Q: The target is SlyD, an FKBP-type peptidyl-prolyl isomerase from Gammaproteobacteria: MKITKDSVVEFDYSLKDGEGKVLENSDGGEATVYLHGHGGMLPALEQELEGKEVGDHIAVDLKQPYGPNHPDSVQRVPLKHLRAKKRPEPGTIVVVQGKEGPRQVTVVKVGKFSVDVDTNHPFAGLDLTFDITIKTVREATREELSHGHSHGADGTHSH

The starting design is a 63-residue minibinder: NDYIEVDKEVNLVVGGKTYLVAYHYERKKGTDEFVLMFKVKNRPVPSNFMAELIDRLIEIVRQ

Predicted starting complex, target first:
Amino acid sequence: MKITKDSVVEFDYSLKDGEGKVLENSDGGEATVYLHGHGGMLPALEQELEGKEVGDHIAVDLKQPYGPNHPDSVQRVPLKHLRAKKRPEPGTIVVVQGKEGPRQVTVVKVGKFSVDVDTNHPFAGLDLTFDITIKTVREATREELSHGHSHGADGTHSH
Amino acid sequence: NDYIEVDKEVNLVVGGKTYLVAYHYERKKGTDEFVLMFKVKNRPVPSNFMAELIDRLIEIVRQ
Repeated sequence: MKITKDSVVEFDYSLKDGEGKVLENSDGGEATVYLHGHGGMLPALEQELEGKEVGDHIAVDLKQPYGPNHPDSVQRVPLKHLRAKKRPEPGTIVVVQGKEGPRQVTVVKVGKFSVDVDTNHPFAGLDLTFDITIKTVREATREELSHGHSHGADGTHSH
Repeated sequence: NDYIEVDKEVNLVVGGKTYLVAYHYERKKGTDEFVLMFKVKNRPVPSNFMAELIDRLIEIVRQ
């Protein structure tokens, strides 16, 4: 079965920087699973997986797939600008849904009246290589299509 | 009285792995605007699945 829209794909991967250093991988032999064609992965990566089959081994080179590095990405903002009654803790991810969609920041430091937040992705500014091995490909279940995401490799996991 | 507030831990299956997520959710009643604060407690989230994890949390808190 070839990977097409509405395929559920299980794969192993290694993510490498431009010097070949492994930044992350399918840790412990646990494969990664996604619903193809629904925004579950980087668009450029989904394009490269289109039409691939079980056992295929692909190296995908992406130019700054997580965007450029902004050297001054850590900003100090008034705590009230998070629009939250609860005081956040360092290391917390905060998602604020406004009219233009969700915005995401990571809390770095919390002061009495201000908070330092980081808007850079951890891999911002990096060119990356995904080394991928396709493990399984199946059709999505009707429930997975209704929800727009996979329910695990065999389609039986709940969320 | 004017807000929905939730503090909870949930297990989420994303990318074939289970994540223990502690979250705080606030929404003013009658609006679609919200704030969601969370930490994943048991393992790092792979960079290419963070968006799906966030979408799953949003789906849960709006039920």

How does it sit on the target?

A: All structures and outcomes here are computed, and none has experimental support. The binder's third strand pairs with a target strand, joining the backbones of binder Phe34, Leu36 and Phe38 to target Gln97, Val95 and Ile93. At the start of the binder's helix, Ser47 meets target Glu24, Tyr66 and Phe123, while binder Phe49 rests against target Thr32 and Val33. Each step alters the binder and is compared with the working design, the best so far.

Q: Do p.Glu26Met and p.Ser47Ala compromise binding relative to the start?

A: No, they are a predicted improvement, and both enter the working design. Ala47 gives up serine's side-chain hydrogen bonds but stays against target Tyr66 and Phe123, with backbone hydrogen bonds to target Glu24 and now Tyr66. On the second strand, Met26 trades target Ala84, Lys85 and Lys86 for Arg83. Either substitution could account for the gain.

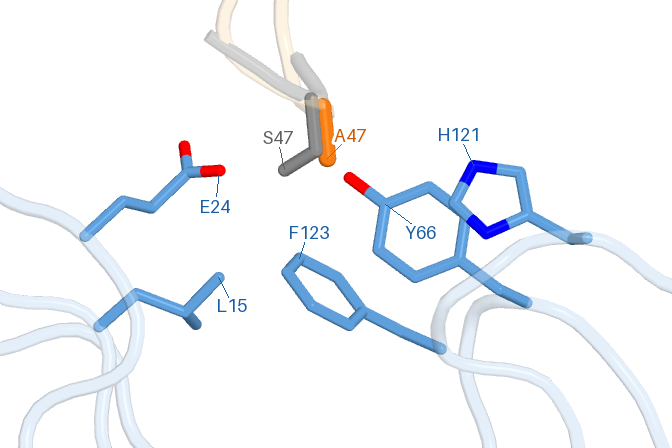
The p.Ser47Ala site with target Glu24, Tyr66 and Phe123, showing the old side chain gray, the new orange and target residues blue. In every panel, a dashed line is a polar contact in that particular model; only those that persist from model to model count as bonds in the text.

Q: Is p.Lys17Glu expected to enhance or reduce affinity?

A: It is expected to reduce it sharply. Lys17, on the second strand, lies against target Glu30 and hydrogen-bonds to target Thr32. Glutamate instead meets target Tyr34, Leu35 and Gly40 in a shifted pose, and binder Arg43 loses its salt bridge to target Glu30. Repulsion from that acidic residue is a plausible cause.

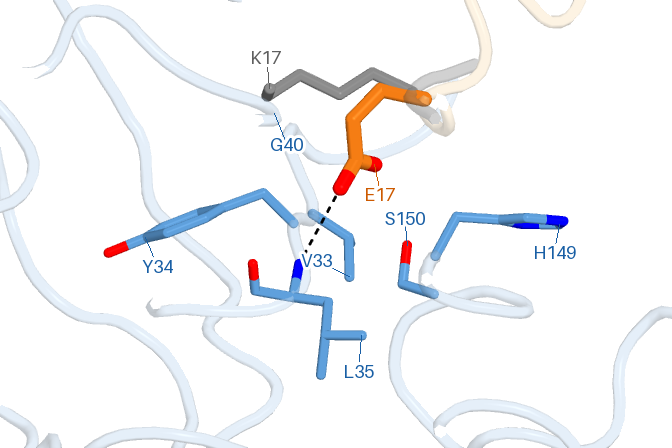
The p.Lys17Glu site with target Tyr34, Leu35 and Gly40, the old binder overlaid on the new pose.

Q: Is it correct that p.Arg43Val with p.Ile54Met outperforms the working design?

A: No, it is predicted to underperform. Valine removes the binder loop's salt bridge to target Glu30, while Met54 on the helix touches target Val95 and Gln104, as isoleucine does. The lost charge pair seems the likelier cause, though it is not isolated.

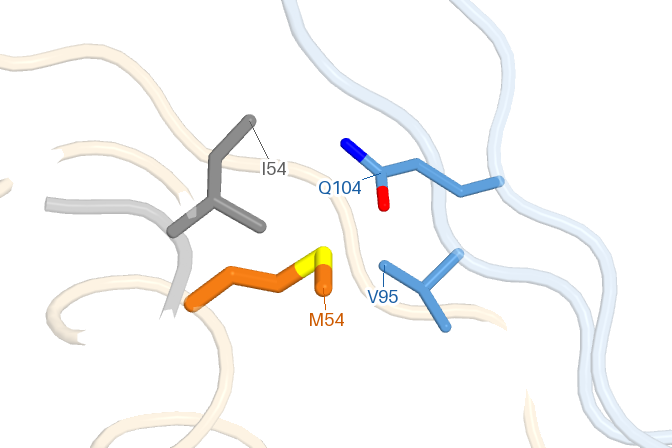
The p.Ile54Met site with target Val95 and Gln104.

Q: Could p.Asn11Glu and p.Met37Phe weaken the interaction?

A: Unlikely; predicted binding stays similar, so neither is kept. Binder position 11, on the first strand, makes no lasting contact either way. Phe37 retains methionine's contacts with target Leu82, Ala84 and Val94 and adds Thr92, suggesting room for a ring but little reward.

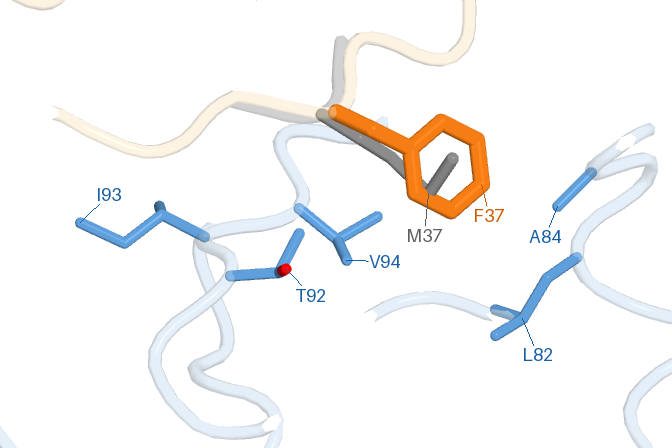
The p.Met37Phe site with target Leu82, Ala84, Thr92 and Val94.

Q: Do p.Glu5Arg and p.Asp32Asn compromise binding?

A: No, the variant matches the working design in the predictions, without replacing it. On the first strand, Arg5 exchanges a salt bridge with target Lys85 for a hydrogen bond to the backbone of target Arg83, perhaps an even trade. Binder loop position 32 only grazes target Gln97 in either form.

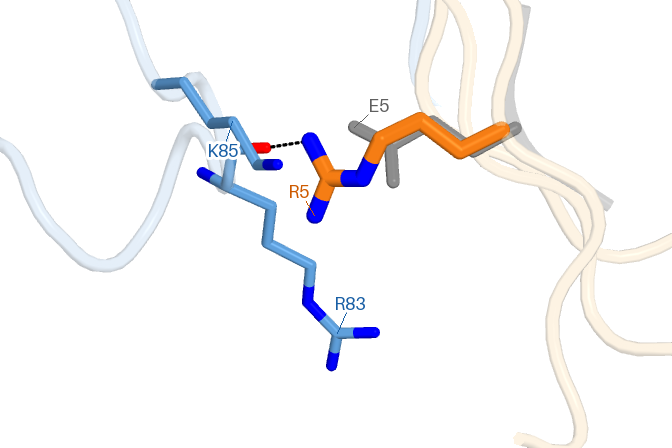
The p.Glu5Arg site with target Arg83 and Lys85.

Q: Should p.Tyr3Asp with p.Leu36Tyr raise or lower affinity?

A: The pair is expected to lower it greatly. On the first strand, Asp3 loses tyrosine's faint touch on target Arg83. Tyr36 keeps the backbone pairing with target Val95 but loses leucine's side-chain contact there. The bulky ring may fit poorly, although either substitution could be responsible.

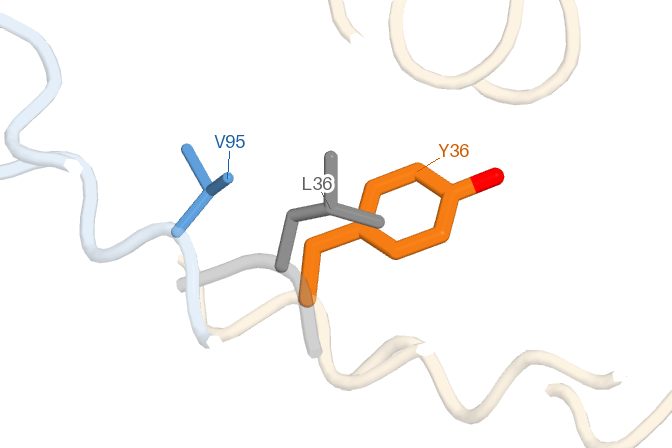
The p.Leu36Tyr site with target Val95.

Q: Is it correct that p.Asn48Met outperforms the working design?

A: Yes, it is predicted to bind better, and it is carried forward. Near the start of the helix, Asn48 touches target Phe130 and makes a backbone hydrogen bond to target Tyr66. Methionine keeps both and also reaches target Phe11 and Tyr13. A nonpolar side chain probably suits this aromatic cluster better than a polar amide.

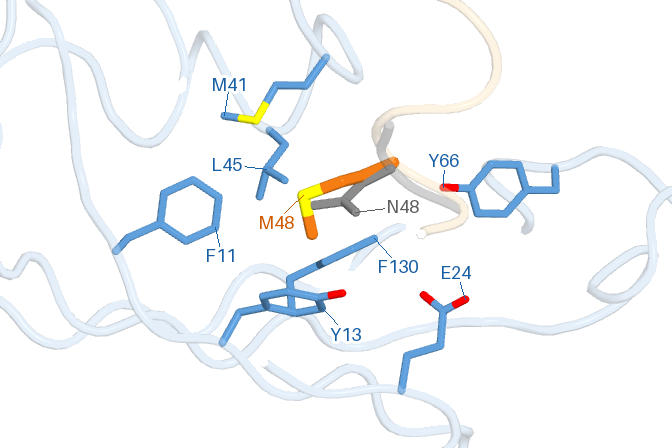
The p.Asn48Met site with target Phe11, Tyr13, Tyr66 and Phe130.

Q: Could p.Phe49Asn weaken the interaction?

A: Yes, it is predicted to weaken it severely. Phe49 on the helix lies against target Thr32 and Tyr34 in the working design. With asparagine, the binder cannot be placed reliably, so its new contacts are unknown. The ring may be an anchor that a small polar group cannot replace.

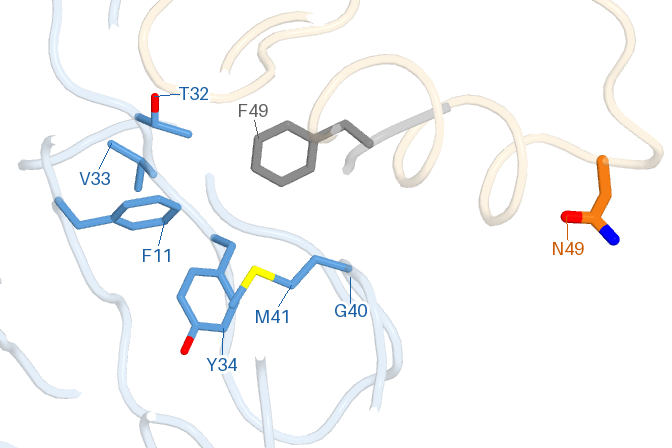
The p.Phe49Asn variant overlaid on the earlier pose, with target Phe11, Thr32 and Tyr34.

Q: Do p.Met37Arg and p.Phe38Val compromise binding?

A: No, computed binding is about level, and the working design stands. Arg37 still touches target Ala84 and Val94, though no longer Leu82. Val38 loses the ring's contact with target Ile93 but keeps the backbone pairing, which may matter more at this end of the strand.

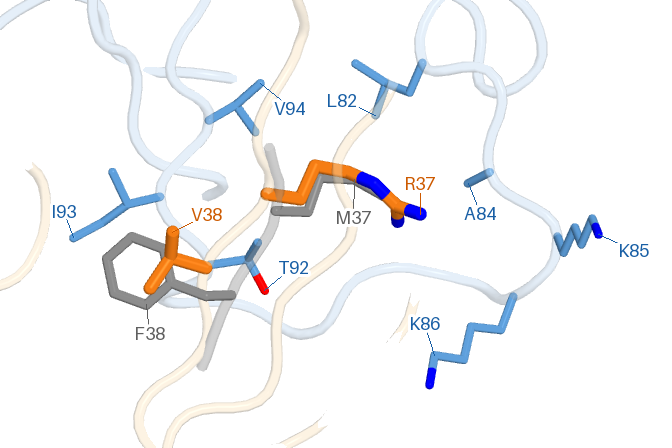
The p.Met37Arg and p.Phe38Val sites with target Ala84, Ile93 and Val94.

Q: Is p.Met50Thr expected to enhance or reduce affinity?

A: It is expected to reduce it. Met50 reaches from the helix to target Ile93, whereas threonine merely brushes target Gln104. The shorter, more polar side chain probably cannot cover that hydrophobic spot.

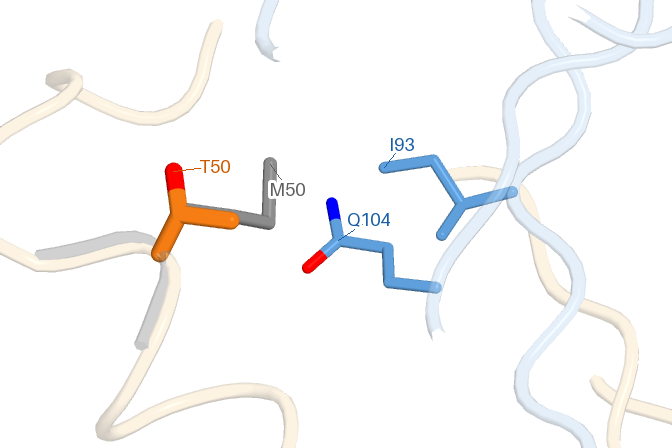
The p.Met50Thr site with target Ile93 and Gln104.

Q: Does p.Met26Leu with p.Lys39Thr outperform the working design?

A: No, predicted performance is on par, and neither is kept. Leu26 rests against target Arg83 as methionine does. On the third strand, Thr39 swaps a salt bridge with target Glu89 for contact with target Thr92, so that bridge appears dispensable.

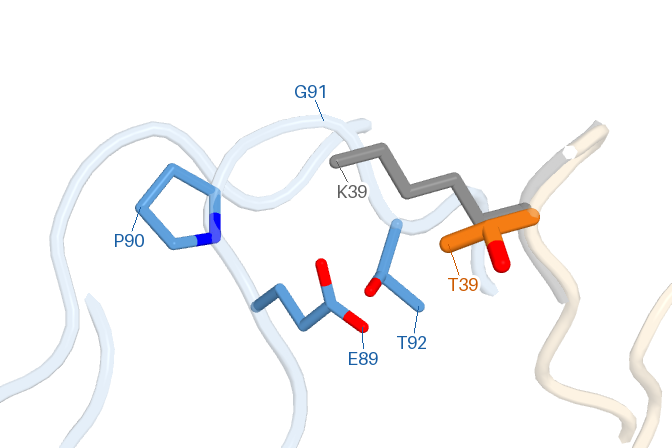
The p.Lys39Thr site with target Glu89 and Thr92.

Q: Could p.Met26Glu and p.Met48Ile weaken the interaction?

A: Unlikely; they are predicted to strengthen it, and both join the working design. Ile48 stays among target Phe11, Tyr13 and Phe130, though its backbone bond to target Tyr66 goes. The restored Glu26 still touches target Arg83 and adds a hydrogen bond to its backbone. That arginine also gains a hydrogen bond from binder Asn1 and a salt bridge from binder Glu5. The benefit could come from this polar network, isoleucine's shape or both.

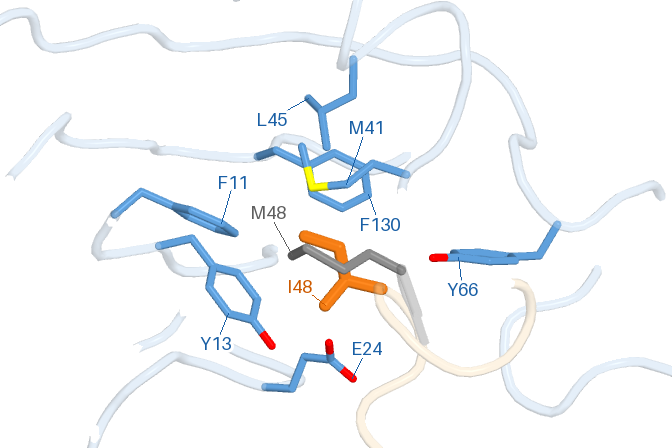
The p.Met48Ile site with target Phe11, Tyr13 and Phe130.

Q: Do p.Leu36Val and p.Phe38Tyr compromise binding?

A: Yes, predicted binding suffers badly. Val36 and Tyr38 both keep their backbone pairing and touch target Val95 and Ile93 respectively, so the local contacts do not explain it. Farther away, binder Asn1, Tyr3 and Glu5 let go of target Arg83. Neither substitution can be blamed alone.

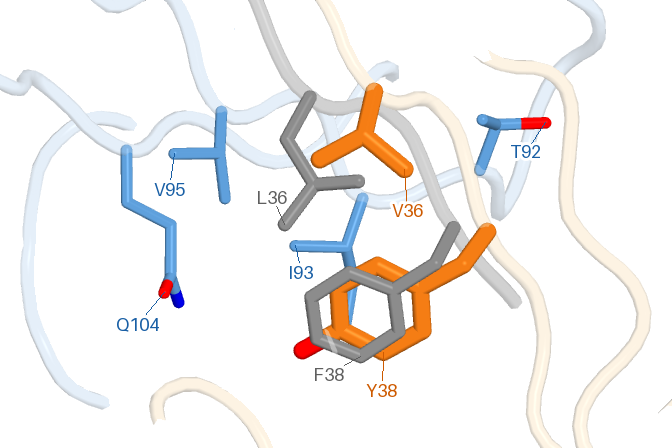
The p.Leu36Val and p.Phe38Tyr sites with target Ile93 and Val95.

Q: Should p.Phe34Ile raise or lower affinity?

A: It is expected to lower it steeply. Ile34 keeps the backbone pairing with target Gln97 but lacks the ring's contact with it, and neighboring binder Glu33 leaves target Gly98 and Lys99. The flat ring may help seat this end of the strand.

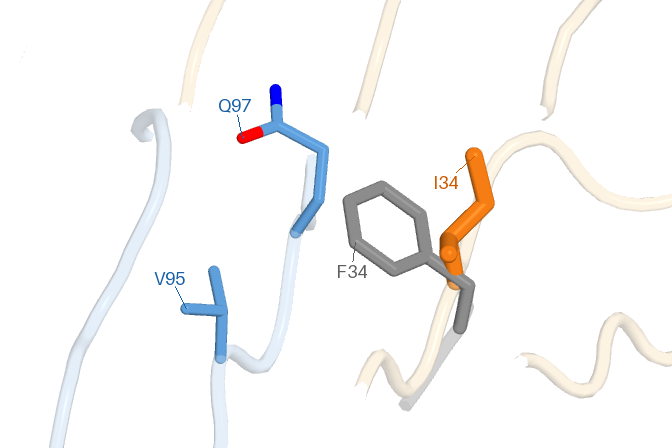
The p.Phe34Ile site with target Val95 and Gln97.

Q: Does p.Phe34Ile combined with p.Val35Leu outperform the working design?

A: No, it is predicted to underperform by a wide margin. On the third strand, Leu35 touches target Leu82 in place of Val96. Ile34 both pairs with and rests against target Gln97 this time, yet binder Glu33 again loses target Gly98 and Lys99. Simply touching the glutamine seems not to replace what phenylalanine provides.

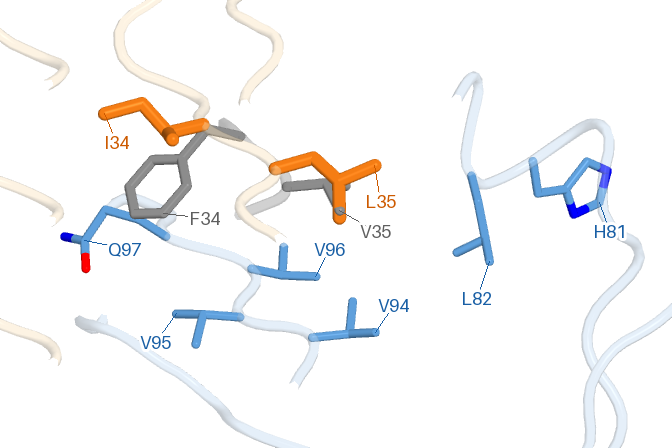
The p.Phe34Ile and p.Val35Leu sites with target Leu82, Val96 and Gln97.

Q: Could p.Leu20Lys weaken the interaction?

A: Unlikely; modelled binding stays similar, and the substitution is not kept. Neither side chain at this second-strand position steadily engages the target, which probably explains the indifference.

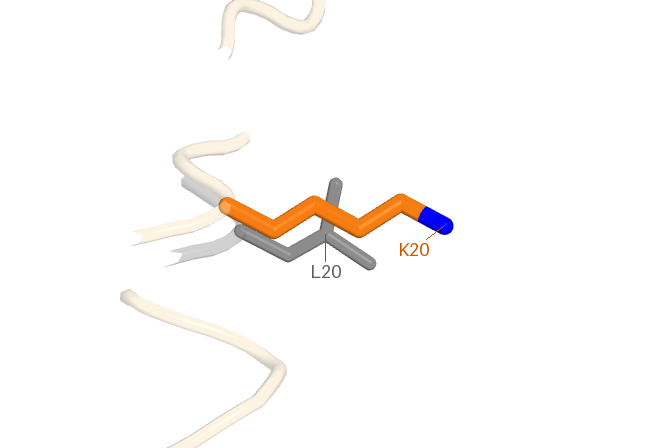
The p.Leu20Lys site, with no target residue near enough to draw.

Q: Do p.Ile54Leu and p.Arg62Leu compromise binding?

A: No, they are predicted to match the working design, which stays unchanged. Leu54 preserves isoleucine's hydrophobic contact with target Val95. Binder position 62, at the helix's end, has no persistent target contact before or after.

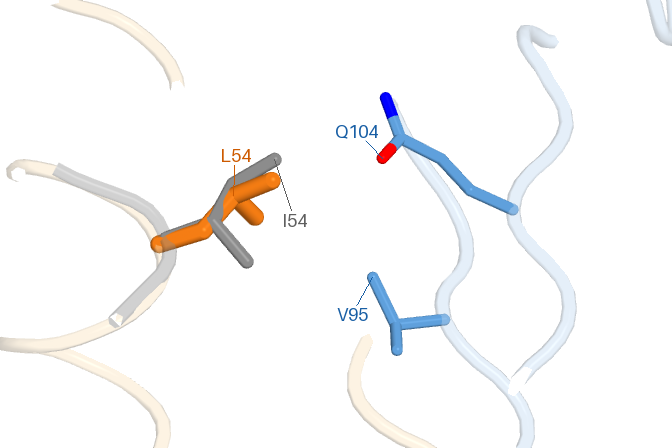
The p.Ile54Leu site with target Val95 and Gln104.

Q: Which design ranks best overall?

A: The one carrying p.Ser47Ala and p.Asn48Ile, with position 26 back at glutamate. It is predicted to bind far better than the start, with a confidently modelled interface: NDYIEVDKEVNLVVGGKTYLVAYHYERKKGTDEFVLMFKVKNRPVPAIFMAELIDRLIEIVRQ

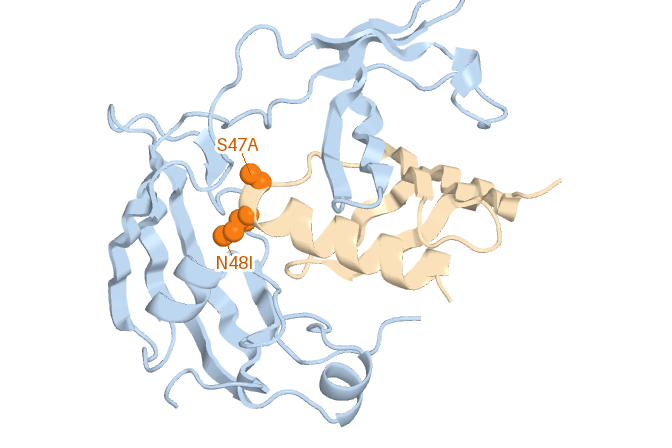
The final complex, with the target pale blue, the binder pale orange and side chains that differ from the start as orange spheres.

Q: What does this target want from a binder?

A: The predictions favor a strand paired with target Ile93, Val95 and Gln97, and a helix presenting nonpolar side chains. Single substitutions give the clearest support for binder Phe34 on that strand, a hydrophobic residue at binder position 48 among target Phe11, Tyr13 and Phe130, binder Phe49 beside target Thr32, and the long binder Met50 over target Ile93. They also favor binder Lys17 near target Glu30.

Paired substitutions suggest, less firmly, keeping the binder's small Ala47, positive Arg43 and aliphatic Leu36, along with polar partners such as Glu26 for target Arg83. Binder positions 11, 20, 32, 37, 39 and 62 appear tolerant of the changes tried. The predictions disfavor an acid at binder position 17, isoleucine in place of the ring at 34, and small polar side chains at 49 or 50.